Scientist: The target is the molybdenum carrier: MAKKMSSKPNHATKPRLWPTKIVSGGQTGVDRAGLDVAIALGIEHGGWCPAGRLSEDGSIPSRYEMQEMRSKEYPPRTEQNVIDSDATLILYEKKLRSGTLLTRRICDRLGKAYLLAKLDVDPPTKIQRWLAQQNPATLNIAGPRESSSPGIYDRSFAFLINVFNEHP

The starting minibinder is: MLLKLLKKGKRKKVEKLFKEFLEEKGFKPEKSDDEELSDYFFDFLEENWEELTGKPKDELEDAFADEPDYKEVFKFQKKVGKKVK

Computed backbone of the complex, before any changes:
């Protein structure tokens, strides 16, 4: 199932639509939805979280395979998840929020591929085409926490299930 | 872009208004993390962007994304947050 996109025009393998690993910061909302989608679909999951497994709803549940940064601050683990991934999918509603804007900024600074997907506007097929182009082995998923966009966990979960289903 | 707002003679006005905003919202520095504080700052800027800059508020997301020294913006946020009782 694993495929790599060649950095050269001359490659013999076709891109894979699904990553072998999904990572996030483990925060409520979009982060958690990405991890739960990975678990539901049998995709490996992981990612970096702050020291103490911090999230807004307390300690990140132990079922999530998170690695702890030494710092308790959120920005260092956000940057590390971008570094450790091949591409970043950023989900949002209405407008980008401060932590989500930081993710975009980090991707731009590091020259890492990313896609902005506005929930309820962008169709899952937009993301599927992007995944086919990028063919990431490790996909980072970022977006608002639940308190910033209430209900976004459920909407992100449903959206991502549609992105990764077998009907592209 | 955001850092320009904090340097060119507007810093004291922004600091005062943001502190008042945090007090109105019930922000407690001992009960909040830096991500929550940054969300309050974004909300504060959304409410005050046109007054502070003279520019349409639909430029706010780009101003955040294009900020070359986001660490200095975070330092400002934390400094103001520590002043809230």
């Amino acid at each position: 199932m694993a495929k790599k996109m060649s950095s050269k025009p001359n490659h013999a393998t076709k891109p894979r639509l699904w990553p072998t690993k999904i990572v996030s910061g483990g925060q409520t909302g979009v982060d958690r939805a990405g991890l739960d989608v990975a678990i539901a679909l049998g995709i490996e999951h992981g990612g970096w979280c702050p020291a103490g497994r911090l999230s807004e709803d307390g300690s990140i549940p132990s079922r999530y395979e998170m690695q702890e940064m030494r710092s308790k601050e959120y920005p260092p683990r956000t940057e590390q998840n971008v570094i450790d991934s091949d591409a970043t999918l950023i989900l949002y509603e209405k407008k980008l929020r401060s932590g989500t804007l930081l993710t975009r900024r980090i991707c731009d600074r590091l020259g890492k591929a990313y896609l902005l997907a506005k929930l309820d506007v962008d169709p899952p097929t937009k993301i599927q085409r992007w995944l086919a182009q990028q063919n990431p082995a490790t996909l980072n998923i970022a977006g608002p926490r639940e308190s910033s966009s209430p209900g976004i966990y459920d909407r992100s979960f449903a959206f991502l299930i549609n992105v990764f289903n077998e009907h592209p | 872009m955001l850092l320009k707002l904090l340097k060119k003679g507007k810093r004291k006005k922004v600091e005062k208004l943001f502190k008042e905003f945090l007090e109105e919202k019930g922000f407690k520095p001992e009960k909040s993390d830096d991500e929550e504080l940054s969300d309050y700052f974004f909300d504060f800027l959304e409410e005050n962007w046109e007054e502070l800059t003279g520019k349409p508020k639909d430029e706010l997301e780009d101003a955040f994304a294009d900020e070359p020294d986001y660490k200095e913006v975070f330092k400002f946020q934390k400094k103001v947050g520590k002043k809230v009782k």

All structures and binding effects here are predicted, not measured.

The first candidate has D33->I, E35->Y and D39->K. All three original residues form salt bridges with target R145, and they hydrogen-bond to target Y74, Q27 and S98, respectively. Would these swaps compromise the binder's hold?

Colleague: Yes, likely so, and the start remains the reference. No reliable pose emerges. Removing three acids and adding a lysine near an arginine probably spoils the charge match, though no single swap can be blamed.

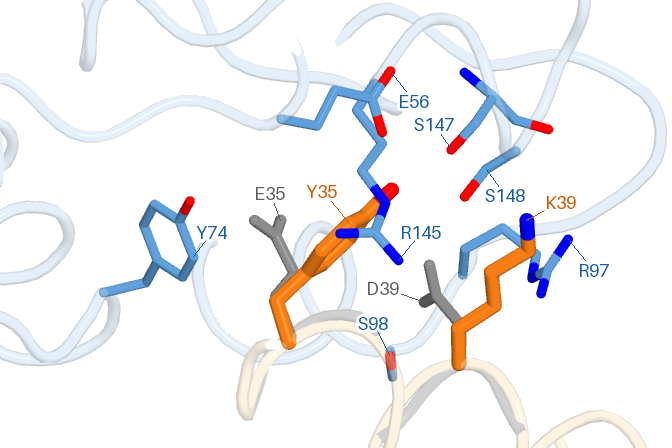
E35->Y and D39->K are overlaid on the earlier pose near target Y74, S98 and R145, with old side chains gray, new ones orange and target residues blue. Only one of the repeated predictions is pictured each time, with dashes for its possible hydrogen bonds; the text goes by what most predictions agree on, which may be fewer bonds.

Scientist: Binder loop residue P68 hydrogen-bonds through its backbone to target R105. Is P68->E a help, a hindrance or neither?

Colleague: Neither, by prediction, so the reference stays. The glutamate finds no lasting partner, and binder K78 loses its salt bridge to target E73. Neither lost contact seems decisive.

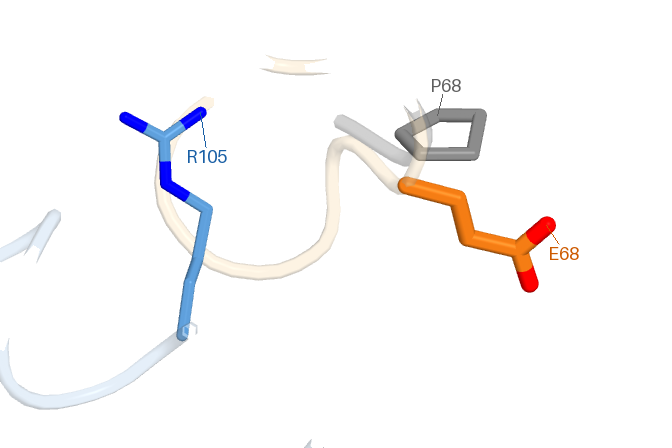
P68->E is shown beside target R105.

Scientist: In binder helix 4, A65 rests against target L101 and R104. How would a candidate carrying A65->M fare?

Colleague: Likely better than the reference, which it replaces. Methionine keeps both contacts and adds packing and a backbone hydrogen bond with target R105. The longer nonpolar side chain probably covers this target helix more fully.

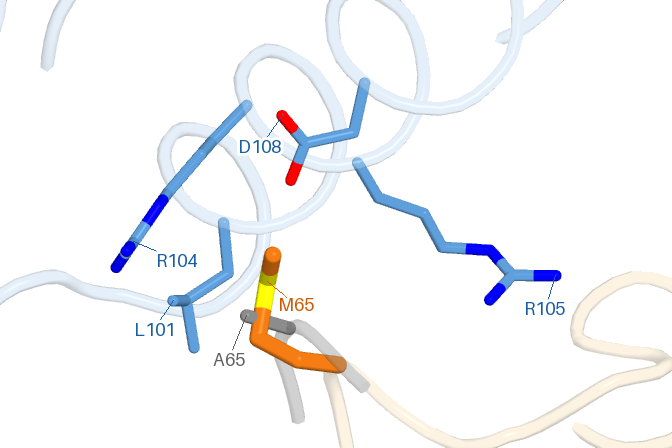
A65->M is shown with target L101, R104, R105 and D108.

Scientist: E36, in binder helix 3, only grazes target R145. True or false: E36->A would favor binding.

Colleague: True, as modelled, and it carries forward. Alanine also just grazes that arginine, but binder D34 and S38 gain contacts with target Y74, while binder D33 lets go of target Y74 and R145. The benefit may come from the helix resettling.

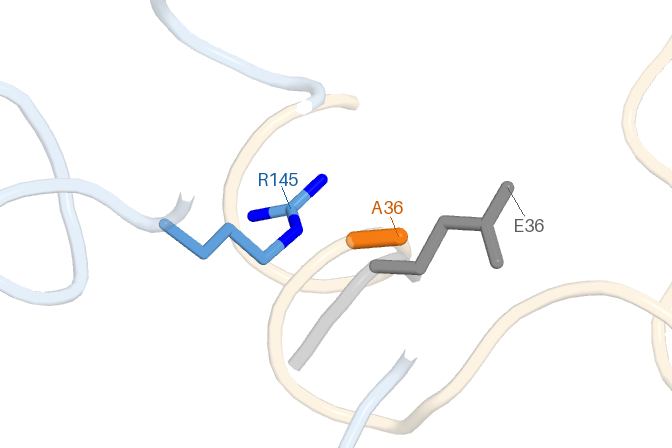
E36->A is shown beside target R145.

Scientist: Binder E35 now touches target Q27, Y74 and R145 and pairs with target R77. F42, also in helix 3, lies against target S98 and L101. Would E35->R with F42->G loosen the hold?

Colleague: Unlikely; it is predicted to tighten, making this the reference. Binder R35 lies along target Y74, G99 and R145 and hydrogen-bonds to target T100 and the G143 backbone, while the glycine hardly reaches target S98. The arginine's fit may outweigh repulsion from target R77 and R145, but the swaps aren't tested separately.

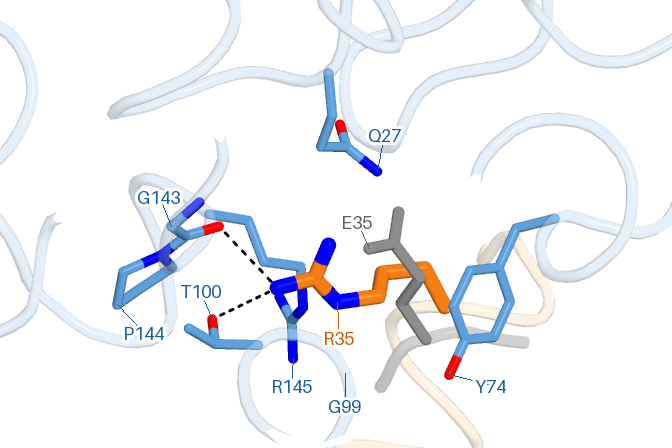
E35->R is shown among target Y74, G99, T100, G143 and R145.

Scientist: What is your verdict on G42->F, D62->N and M65->F? The glycine skims target S98, the aspartate in helix 4 has no steady partner, and the methionine touches target L101, R104, R105 and D108.

Colleague: A predicted help, and all three enter the reference. Binder F42 again meets target S98 and L101, binder N62 hydrogen-bonds to target R105, and binder F65 covers target S98, L101, L102 and R105. The rings plausibly bury the leucines better, though the credit can't be divided.

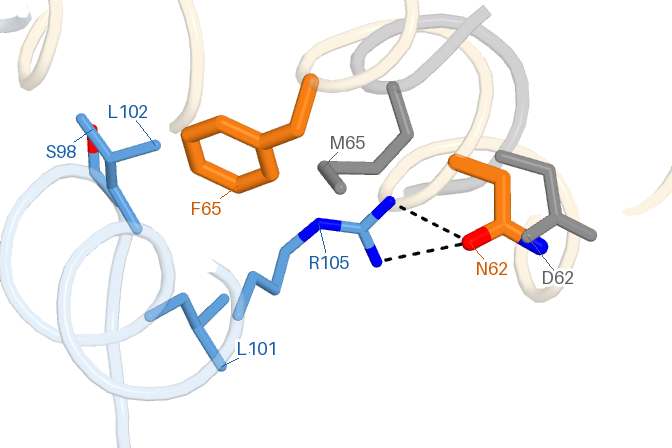
M65->F and D62->N are shown near target S98, L101, L102 and R105, with the old binder overlaid on the new pose.

Scientist: Next door, binder F64 only brushes target S98. Were the binder to carry F64->M, how would it fare?

Colleague: Likely far worse than the reference. Methionine reaches target L101 and makes a backbone hydrogen bond to target R105, but binder D33, D39 and E61 each lose a contact. Perhaps the ring supports the binder's own fold, positioning those residues.

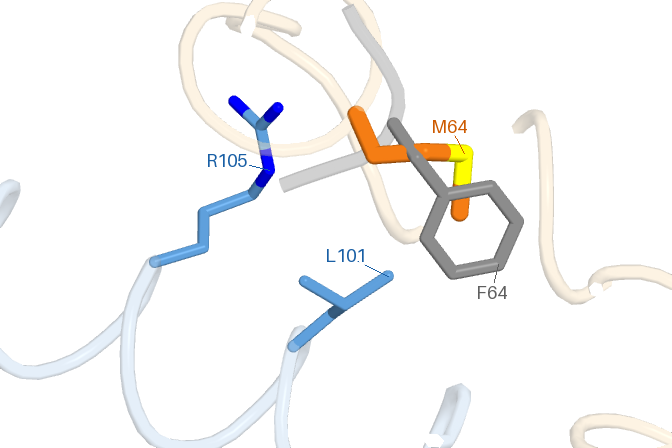
F64->M is shown near target L101 and R105, with the old binder overlaid on the new pose.

Scientist: In helix 3, binder D39 pairs with target R145 and hydrogen-bonds to target S98 and the G99 backbone, while binder E46 pairs with target K95. True or false: D39->T with E46->P would favor binding.

Colleague: False; predicted binding is far worse, with no dependable pose, so both are dropped. Threonine cannot replace the charge, and proline can disrupt a helix. Either could be responsible.

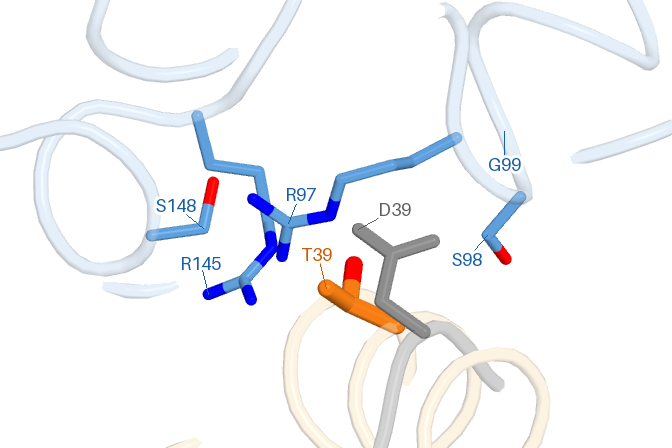
D39->T is overlaid on the earlier pose near target S98, G99 and R145.

Scientist: Binder R35 sits against target Y74, G99 and R145 and bonds to the target's G143 backbone, with positive charges close by. Would R35->F compromise the hold?

Colleague: Yes, likely severely, so arginine stays. The candidate has no trustworthy placement. A rigid ring cannot make that hydrogen bond and may fit poorly where a flexible chain lies.

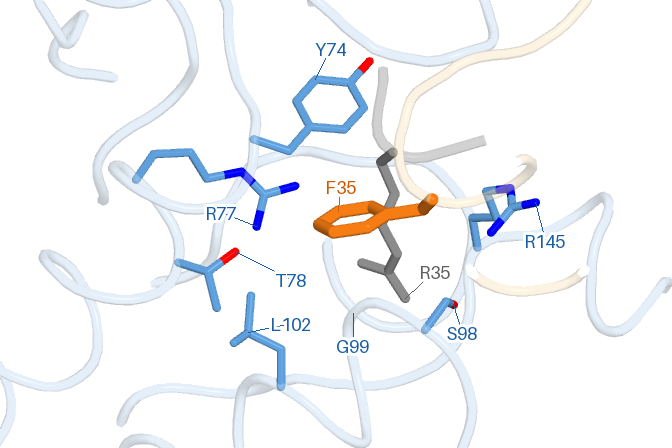
R35->F is shown among target Y74, R77, G99 and R145.

Scientist: Binder A36 now rests on target R145, and K78, in binder helix 5, scarcely meets target E73. Do A36->I and K78->Y help, hinder or neither?

Colleague: They are predicted to hinder greatly, and neither is kept. Isoleucine still touches target R145, and tyrosine finds no stable contact. Binder S38 gains contacts, but binder R35 loses its packing against target R145. Extra bulk at position 36 may shift the helix, although the contacts don't clearly explain so large a drop.

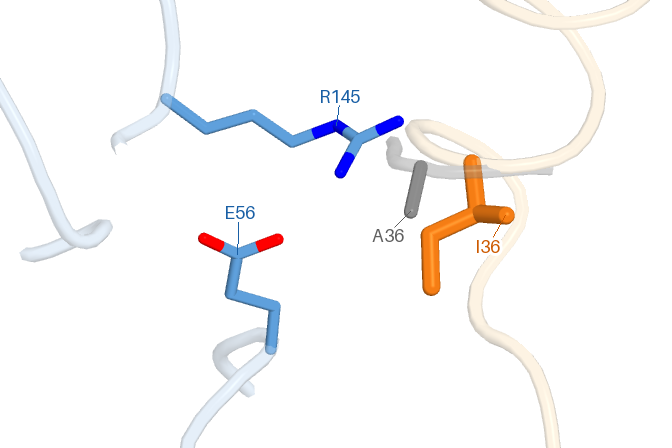
A36->I is shown with target E56 and R145.

Scientist: Binder D34, in helix 3, touches the like-charged target E73, and binder A36 touches target R145. How would D34->E with A36->E fare?

Colleague: Likely far worse than the reference, with no convincing pose. This undoes the favorable alanine swap, and a longer acid at position 34 might add repulsion from target E73.

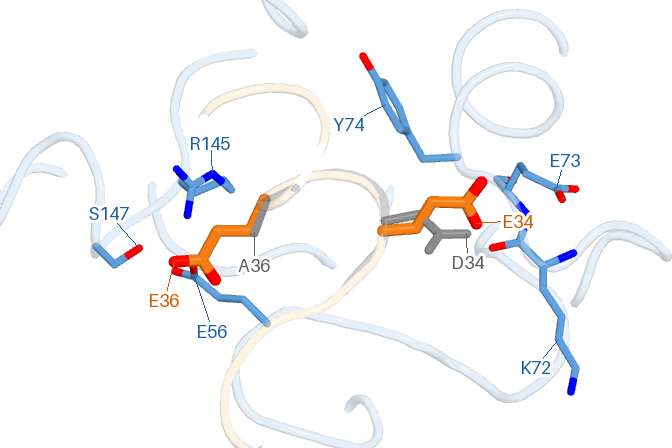
D34->E and A36->E are overlaid on the earlier pose near target E56, E73 and R145.

Scientist: Binder E61, in helix 4, touches target L101 and forms salt bridges with target R104 and R105. Binder F74, in helix 5, covers target E73, Y74 and P75. True or false: E61->R with F74->Q would favor binding.

Colleague: False; binding is expected to suffer badly, so the reference stands. The pose is uncertain, but arginine would presumably turn attraction into repulsion, while glutamine gives up aromatic packing.

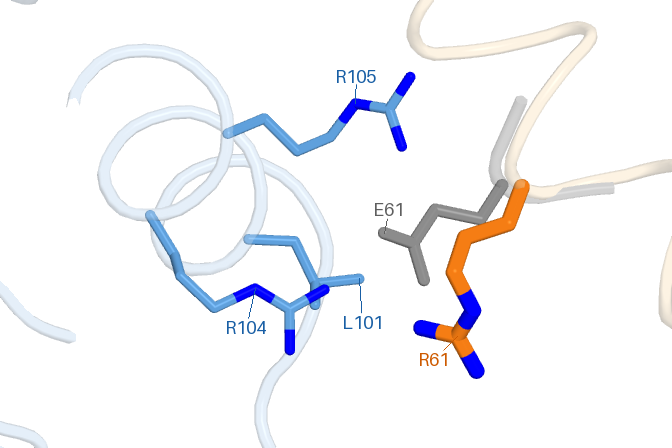
E61->R is overlaid on the earlier pose near target L101, R104 and R105.

Scientist: Would D34->L, R35->Y and F42->V weaken the hold? The aspartate adjoins target E73, the arginine bonds to target G143, and the phenylalanine meets target S98 and L101.

Colleague: Yes, probably by a lot, and none is retained. No clear binding arrangement emerges. Another ring at position 35 is a plausible cause, given the phenylalanine result, but the other swaps may contribute.

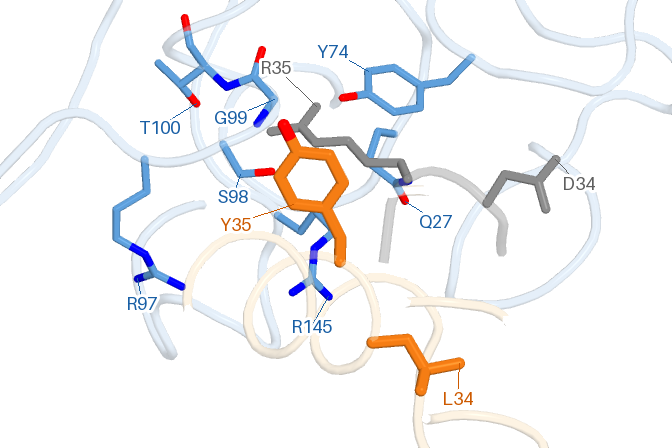
R35->Y and D34->L are overlaid on the earlier pose near target Y74, G99 and R145.

Scientist: What is your verdict on D34->N, A36->S and F64->L? The old residues touch target E73, R145 and, faintly, S98, respectively.

Colleague: A large predicted hindrance, leaving the reference unchanged. Without a credible pose, contacts can't explain it, though losing binder F64 is also costly on its own.

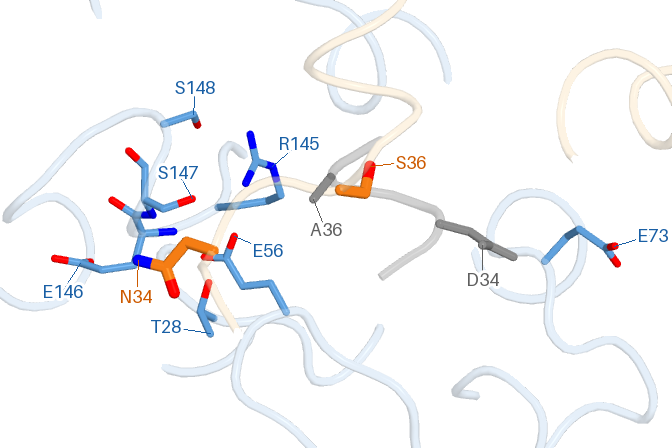
D34->N and A36->S are overlaid on the earlier pose near target E56, E73 and R145.

Scientist: Binder D39 engages target S98, G99 and R145, binder F64 skims target S98, and binder Y70, in helix 5, grazes target E73 and P76. How would D39->G, F64->I and Y70->Q fare?

Colleague: Likely far worse than the reference, and the pose is unresolved. Glycine removes a salt bridge and may destabilize its helix, while losing two rings could loosen the binder's fold.

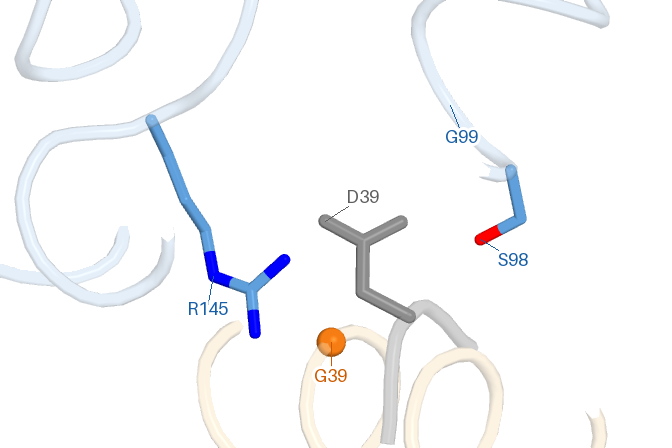
D39->G is shown with target S98, G99 and R145.

Scientist: Which design comes out best overall?

Colleague: The sixth candidate, predicted to bind far better than the start. Its net swaps are E35->R, E36->A, D62->N and A65->F: MLLKLLKKGKRKKVEKLFKEFLEEKGFKPEKSDDRALSDYFFDFLEENWEELTGKPKDELENAFFDEPDYKEVFKFQKKVGKKVK

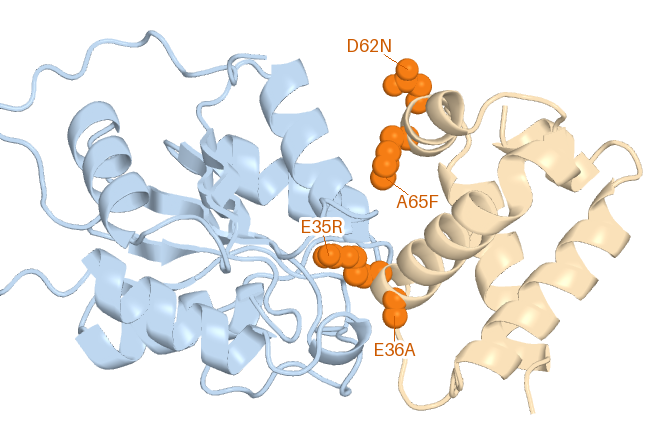
The final complex shows the target in pale blue and the binder in pale orange, with side chains that differ from the start as orange spheres.

Scientist: What does this target want from a binder?

Colleague: The predictions favor nonpolar cover over target L101 and L102, supplied by binder F42 and a large side chain at position 65, with binder F74 against target Y74 and P75. Around this, the binder's acids meet the target's bases: D39 with R145, D43 with R97, E46 with K95, E61 with R104 and R105, and D66 with R105. Those pairings aren't tested individually.

Charge matching isn't everything, since the favored binder has arginine at 35, reaching the target's backbone, and a small alanine at 36. The predictions argue against rings at 35, bulk at 36 and replacing binder F64, however slight its contact. Less directly, because those swaps come in groups, they also argue against giving up the acids at 39 and 61.